Designing a minibinder against the McjB C-terminal domain

The surface that the binder covered combined a patch of small and nonpolar side chains, a group of aspartates beside exposed aromatic and leucine residues, and the edge of some strands. It belonged to a bacterial microcin J25-processing protein McjB C-terminal domain-containing protein. All structures and changes in binding described here were computed, and none was measured.

Target sequence: MGNLQELVLNFRRVMERLNPSDFVGTSLSVSKFPSACCDDASQILAAYLTDNGFSGAALIRGEYGGKSEELHSHVWLDLDGFKIDVTADQFNKRGYDNPSVIIAQENEFLETFETTNDGIADFRIHLKDYSDPGLESDFESCYKVVLSHLSAQA

Starting binder, 66 residues: GLVEPSPKVAKYWKNHIFRQRHRYPRDPARVEIEQNDDYVLLRLFVGPRLYEILQFRDGDSELINP

Here is the predicted structure of the unmutated complex.
């Protein structure tokens, strides 16, 4: 928990400093984190967690969430029963009060969604079914950018 | 005139449609276009569900999580 929390917080800090111009592919290259990038950011976070000893995070797709089912879709991670979300505060402009990072077994906001488990979230595994090397390469490029900034924190 | 998407925006949007069609093969993804003098909106639907909006306005593009 403590080491996991540190990893997720560091990832979030790096993502906050990066801009679309720092990326060449994925939603991160066209939207300023944390807006409209929950799916791609979650898959990259899952790769980072795997490389640091926390493997097996599931990609959770939520639908029809919010107070009146008005939030059409959202994506986050489940790791060993913990919900991990680094983009929930994108909804604060719509009247919510989410923290920048959620790490919790229970969370009232995320529990408003109807969920589907979309398998292992690490993009290196998740994207294999798509059989698209260009898509894989785009995610790898994004991950390398994020890793270079995480290393610079040392 | 109309804003032409940058190559990276076009690539992302094409890949996004491909990913939704792969994920939901029984509810084919479709795009509805709304255009006026001020903007162009591309709305990506899967069945009745709106997944994402790509907006072009004043030479800029923006992804909106609806």
């Amino acid at each position: 928990m403590g080491n996991l929390q540190e990893l997720v917080l560091n990832f979030r800090r790096v993502m906050e400093r990066l801009n679309p111009s720092d990326f060449v592919g994925t939603s991160l290259s066209v939207s300023k984190f944390p807006s409209a990038c929950c799916d791609d950011a979650s898959q990259i976070l899952a790769a980072y967690l795997t490389d640091n000893g926390f493997s097996g995070a599931a990609l959770i797709r939520g639908e029809y969430g919010g107070k009146s089912e008005e939030l059409h879709s959202h994506v986050w991670l489940d790791l060993d029963g913990f919900k991990i979300d680094v983009t929930a505060d994108q909804f604060n402009k719509r009247g919510y009060d989410n923290p920048s990072v959620i790490i919790a077994q229970e969370n009232e906001f995320l529990e408003t969604f109807e969920t589907t488990n979309d398998g292992i979230a690490d993009f290196r595994i998740h994207l294999k079914d798509y059989s698209d090397p260009g898509l894989e390469s785009d995610f790898e490029s994004c991950y390398k950018v994020v890793l270079s900034h995480l290393s610079a924190q040392a | 005139g109309l804003v032409e998407p940058s190559p990276k925006v076009a690539k992302y949007w094409k890949n996004h449609i491909f990913r939704q069609r792969h994920r939901y093969p029984r509810d084919p993804a479709r795009v509805e276009i709304e255009q006026n003098d001020d903007y162009v909106l591309l709305r990506l639907f899967v069945g009745p569900r709106l997944y994402e909006i790509l907006q072009f306005r004043d030479g800029d593009s923006e992804l909106i999580n609806p």

Each trial made replacements in the binder's parent sequence, meaning the best design up to that point.

Trial 1. R23P replaced an arginine in the first helix that formed a salt bridge with target D39 and lay against target R61. Afterwards, the binder was predicted to hold on far more loosely than the parent sequence. No reliable binding position emerged. Proline removed the charge and probably disrupted the helix.

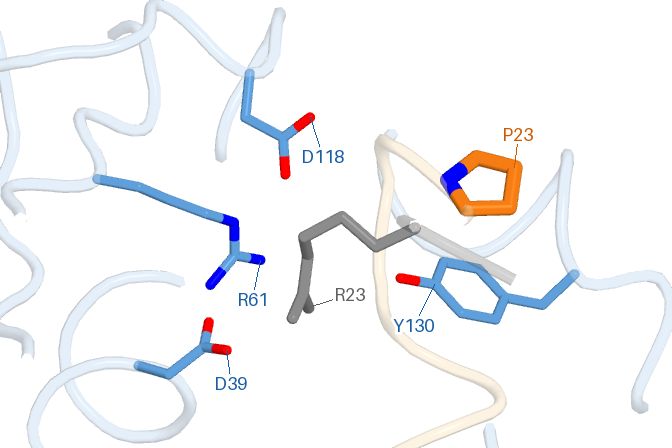
R23P laid onto the parent's pose near target D39, R61, D118 and Y130, with the old side chain gray, the new one orange and target residues blue. The close-ups each come from a single predicted structure, whose polar contacts are dashed; a bond that most other predictions lack is treated as absent in the text.

Trial 2. R23D reversed the charge that had paired with target D39. The model indicated severely impaired binding. The binder sat differently, and D23 made no lasting contact. Repulsion from D39 plausibly outweighed any attraction to target R61.

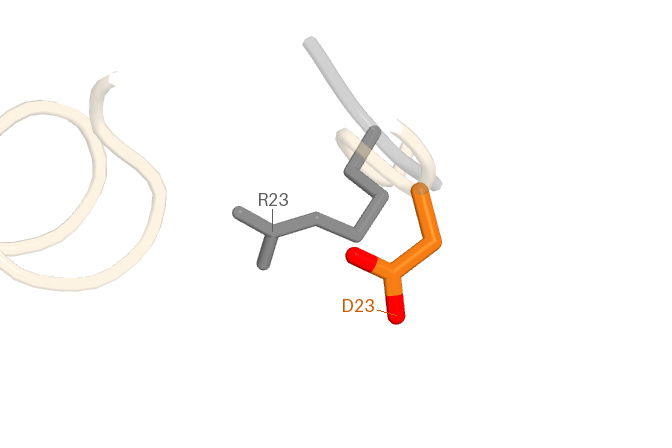
R23D, with the old binder laid onto the new pose and no target residue near enough to draw.

Trial 3. K8D, Y12H and F18R altered the first helix, where K8 touched target P20 and S29, Y12 rested on target T26, S27 and V30, and F18 on target Y130 and D132. The model estimated that together they diminished binding. D8 lost the hydrogen bond to P20, H12 gained one to the S27 backbone but left T26, and R18 paired with D132 but left Y130. The new polar contacts apparently did not repay the losses.

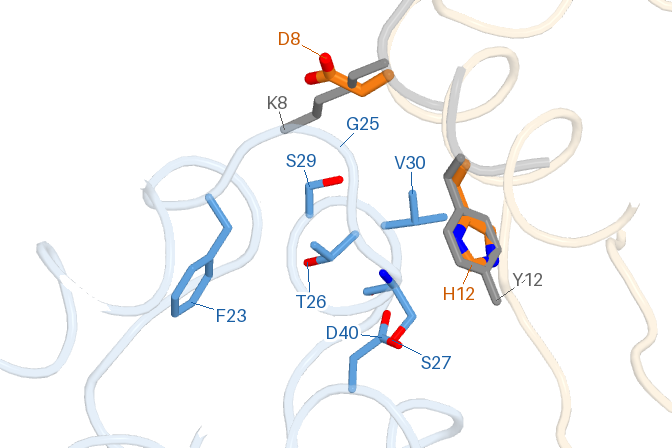
Y12H and K8D near target T26, S27, S29 and V30.

Trial 4. R23M, R49Y and P66D removed the arginines paired with target D39 and E63, and the terminal proline beside target H72 and R94. The predicted hold was much looser than the parent's. The complex could not be placed with confidence. Lost charge pairing may have contributed, but no replacement could be singled out.

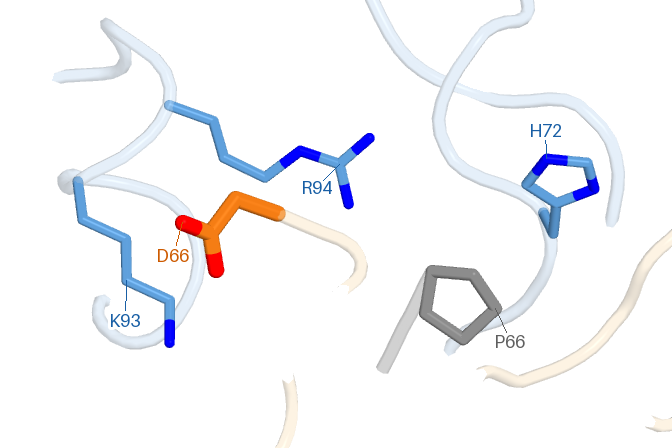
P66D laid onto the parent's pose near target H72, K93 and R94.

Trial 5. R49Q changed a third-strand arginine that paired with target E63 and touched target Y64. The model indicated improved binding, and this became the parent sequence. Q49 had no persistent contact, but binder I53 and S61 now reached target V30, and binder L63 reached target A36. The gain may have come from this resettling of the strands.

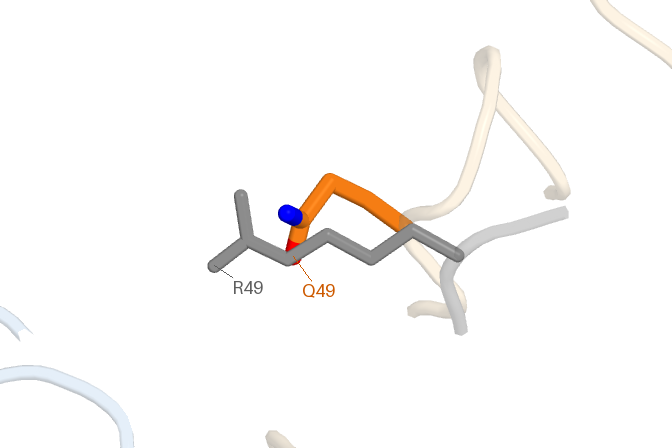
R49Q, with the old binder laid onto the new pose and no target residue within drawing range.

Trial 6. F18K replaced the ring lying on target Y130 and D132. By the model's estimate, it diminished binding. K18 formed a salt bridge with D132 but left Y130, as R18 had. Covering the tyrosine seemed to be worth more than an exposed charge pair.

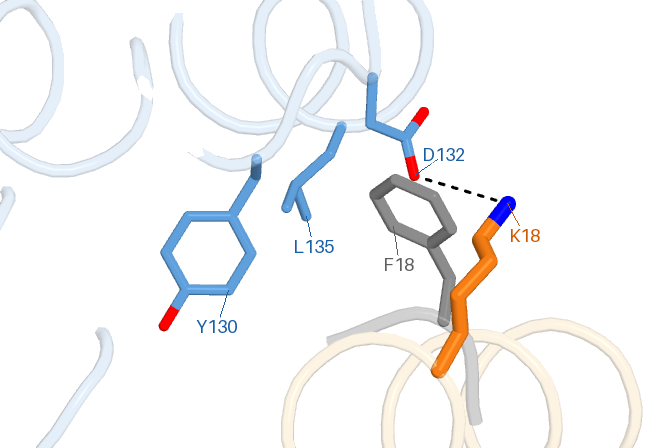
F18K near target Y130, D132 and L135.

Trial 7. N65T changed a tail residue that had no consistent target contact in this parent. The binder was then predicted to hold on far more loosely. T65 only grazed target A36 and R94, and binder I53 and S61 left target V30. The local contacts did not explain so large a loss.

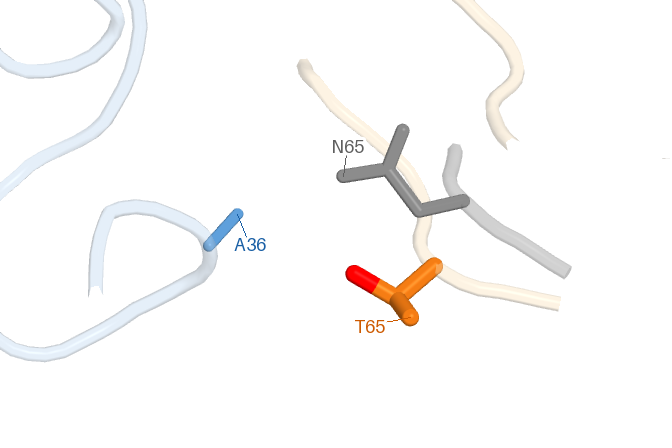
N65T near target A36.

Trial 8. K8M, Y12E and R19F changed residues that respectively touched target S29, covered target T26, S27 and V30, and paired with target D40 while lying on Y130, L135 and F139. The model indicated severely impaired binding. It found no dependable arrangement. Losing positive charge and gaining a glutamate probably suited this acidic surface poorly.

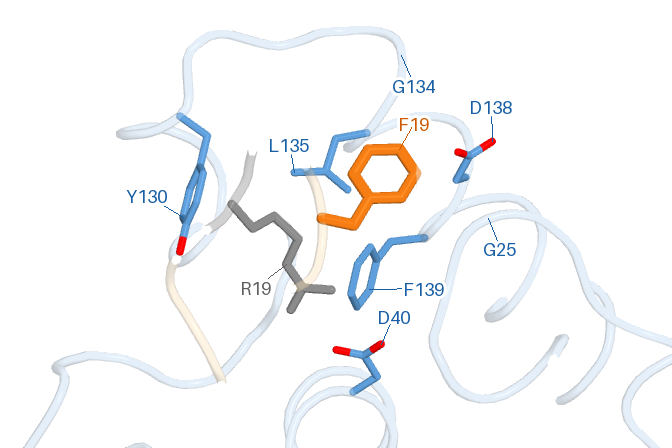
R19F laid onto the parent's pose near target D40, Y130, L135 and F139.

Trial 9. R19K kept the charge of the arginine that met target D40, Y130, L135 and F139. The model estimated that it diminished binding. K19 retained all but the F139 contact. Arginine's longer reach and flat end probably filled this site better.

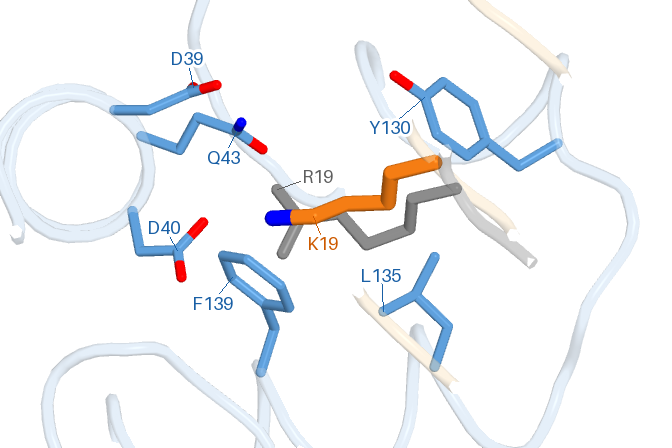
R19K near target D40, Y130, L135 and F139.

Trial 10. N15M, F18Y and R23E replaced an asparagine hydrogen-bonded to target G25 and D138, the ring on target Y130, and the arginine beside target R61. The modelled hold was far looser than the parent's. No trustworthy pose resulted. Methionine could not supply those side-chain hydrogen bonds, and E23 repeated the charge reversal of trial 2, so either could have contributed.

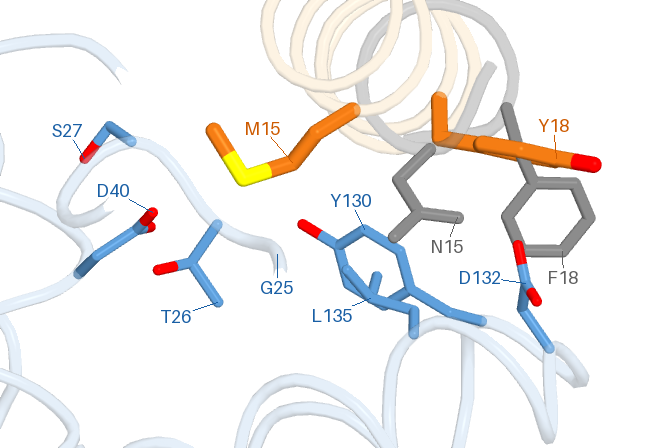
N15M and F18Y near target G25, Y130, D132 and L135.

Trial 11. F18L, R23K and P66L changed residues lying on target Y130 and D132, against target R61, and just within reach of target S73, respectively. The model indicated greatly impaired binding. The binder's placement was uncertain, leaving no contacts from which to identify the cause.

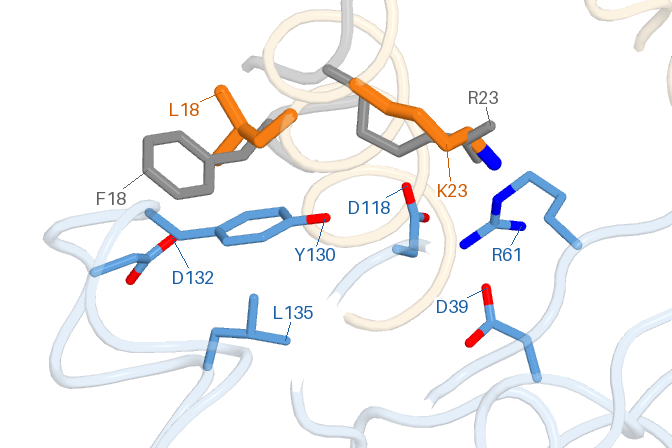
R23K and F18L near target D39, R61, Y130 and L135.

Trial 12. K8R replaced a lysine that touched target S29 and hydrogen-bonded to its backbone. The model estimated that it boosted binding, and it joined Q49 in the parent sequence. R8 bonded to the backbones of target P20 and F23 and lay against S21 and S29. Its branched end probably helped by reaching several carbonyl oxygens at once.

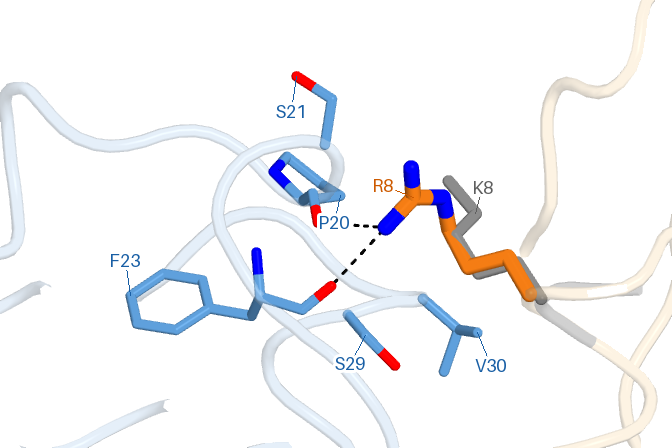
K8R near target P20, S21, F23 and S29.

Trial 13. Q49R, I53M and S61V changed strand residues that respectively hydrogen-bonded to target H72, touched target V30, and hydrogen-bonded to the V30 backbone. The binder was predicted to hold on more loosely than the parent. R49 regained its salt bridge with target E63, but M53 left V30, and V61 touched it without a hydrogen bond. The losses around V30 may have dominated.

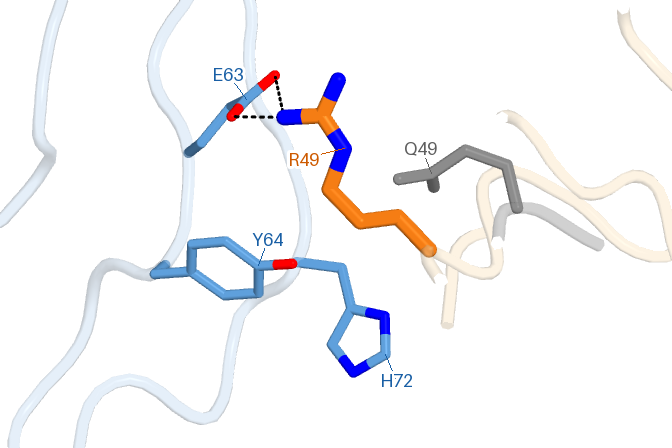
Q49R near target E63, Y64 and H72.

Trial 14. Q49R, F56Y and P66F changed the glutamine bonded to target H72, a strand residue without regular target contact, and the proline on target A36. The model indicated improved binding, and all three entered the parent sequence. R49 paired with target E63, F66 lay on A36, Y56 stayed clear of the target, and binder R23 gained a salt bridge with target D118. Since Q49R had also appeared in trial 13, its companions probably mattered, though none was tested alone.

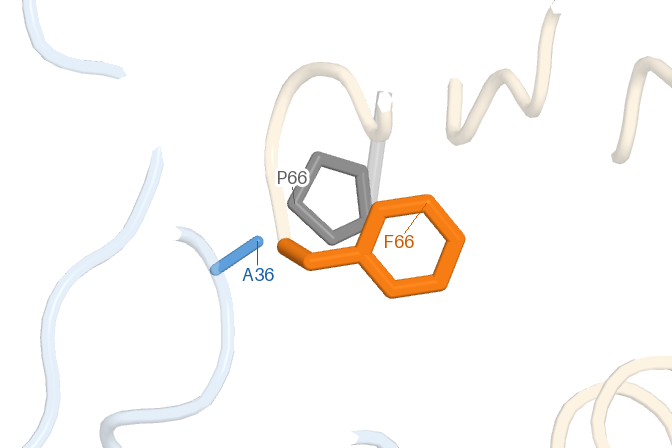
P66F near target A36.

Trial 15. R8F replaced the arginine bonded to the backbones of target P20, F23 and S29. The model estimated that it greatly diminished binding. The binder shifted, and F8 found no stable contact. A phenyl ring could not donate the hydrogen bonds that had apparently anchored this end of the helix.

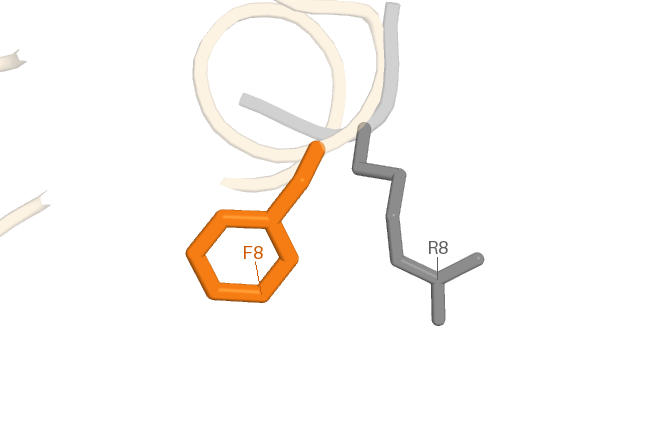
R8F, with the old binder laid onto the new pose and no target residue close enough to show.

Trial 16. L63F enlarged a fourth-strand residue resting on target V30, S31 and A36. The predicted hold was looser than the parent's. F63 touched the same residues, but binder V9 left V30 and binder R8 lost its bond to target S29. The extra bulk may have displaced the helix.

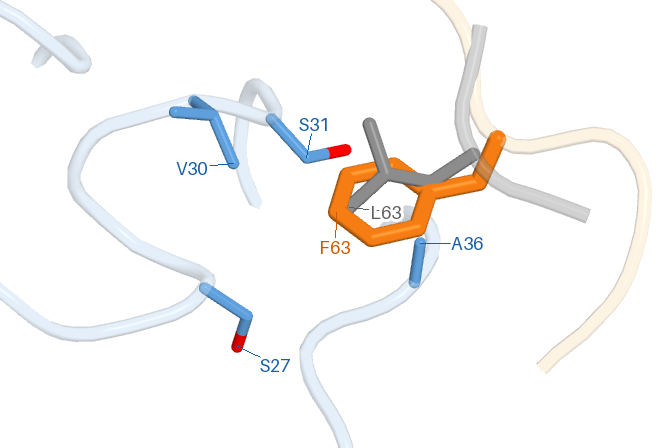
L63F near target S27, V30, S31 and A36.

Trial 17. R23K replaced the arginine that now paired with target D39 and D118 beside R61. The model indicated essentially unaltered binding, and the parent was kept. K23 retained the D118 salt bridge but not the one to D39. Positive charge seemed sufficient here, suggesting that R23K alone had not caused the loss in trial 11.

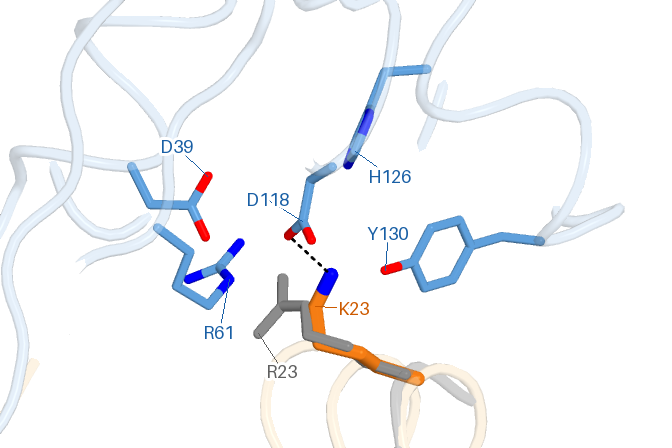
R23K near target D39, R61 and D118.

Trial 18. K11F, P48K and F66Q changed a lysine that paired with target D138 and touched V24 and G25, a loop proline skimming target Y64, and the ring on target A36. The model estimated that they sharply diminished binding. F11 lost the salt bridge, K48 still only brushed Y64, and Q66 kept A36 while adding a backbone hydrogen bond to target S73. The missing charge pair was a plausible but unisolated cause.

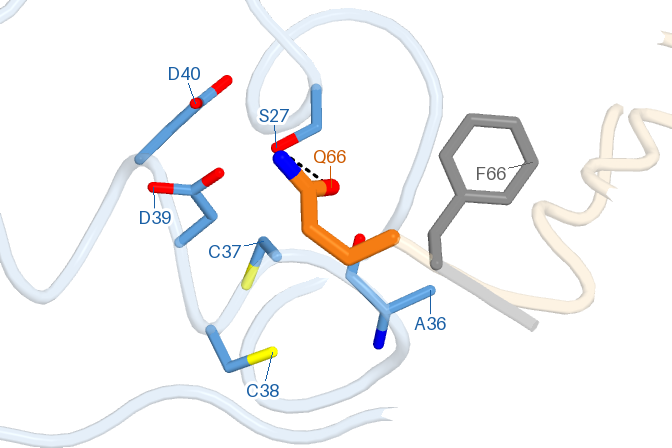
F66Q near target A36, C37 and C38.

Trial 19. V9F enlarged a helix residue resting on target V30. The binder was then predicted to hold on more loosely than the parent. F9 scarcely reached V30, and binder R23 lost its pairing with target D118. The ring probably fitted less well than the compact valine.

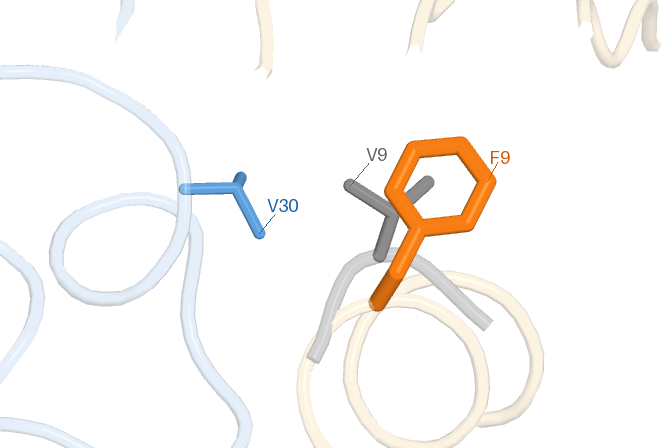
V9F near target V30.

The best design came from trial 14 and was predicted to bind far better than the start, with a confidently modelled interface. It carried K8R, F56Y and P66F, with position 49 back to arginine.

Final binder: GLVEPSPRVAKYWKNHIFRQRHRYPRDPARVEIEQNDDYVLLRLFVGPRLYEILQYRDGDSELINF

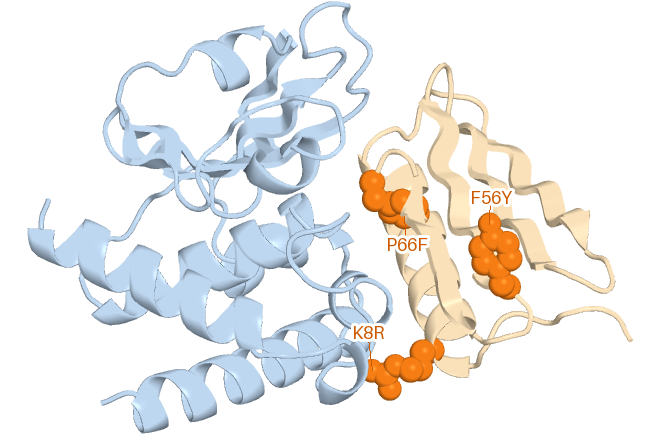
The whole final complex, with the target pale blue, the binder pale orange and side chains differing from the start as orange spheres.

The predictions favored a positively charged first helix, with binder R8 bonded to the target backbone around P20 and F23, R19 joining target D39 and D40 to Y130, L135 and F139, and arginine or lysine at 23 near target D118. They preferred phenylalanine to lysine at 18, over target Y130, and compact V9 and L63 to phenylalanines around target V30. Binder K11, Y12, N15, R49, S61 and F66 also contributed contacts, though their separate worth was less certain. The changes to avoid, by these predictions, were aspartate or proline at 23, phenylalanine at 8, lysine at 19 and threonine at 65.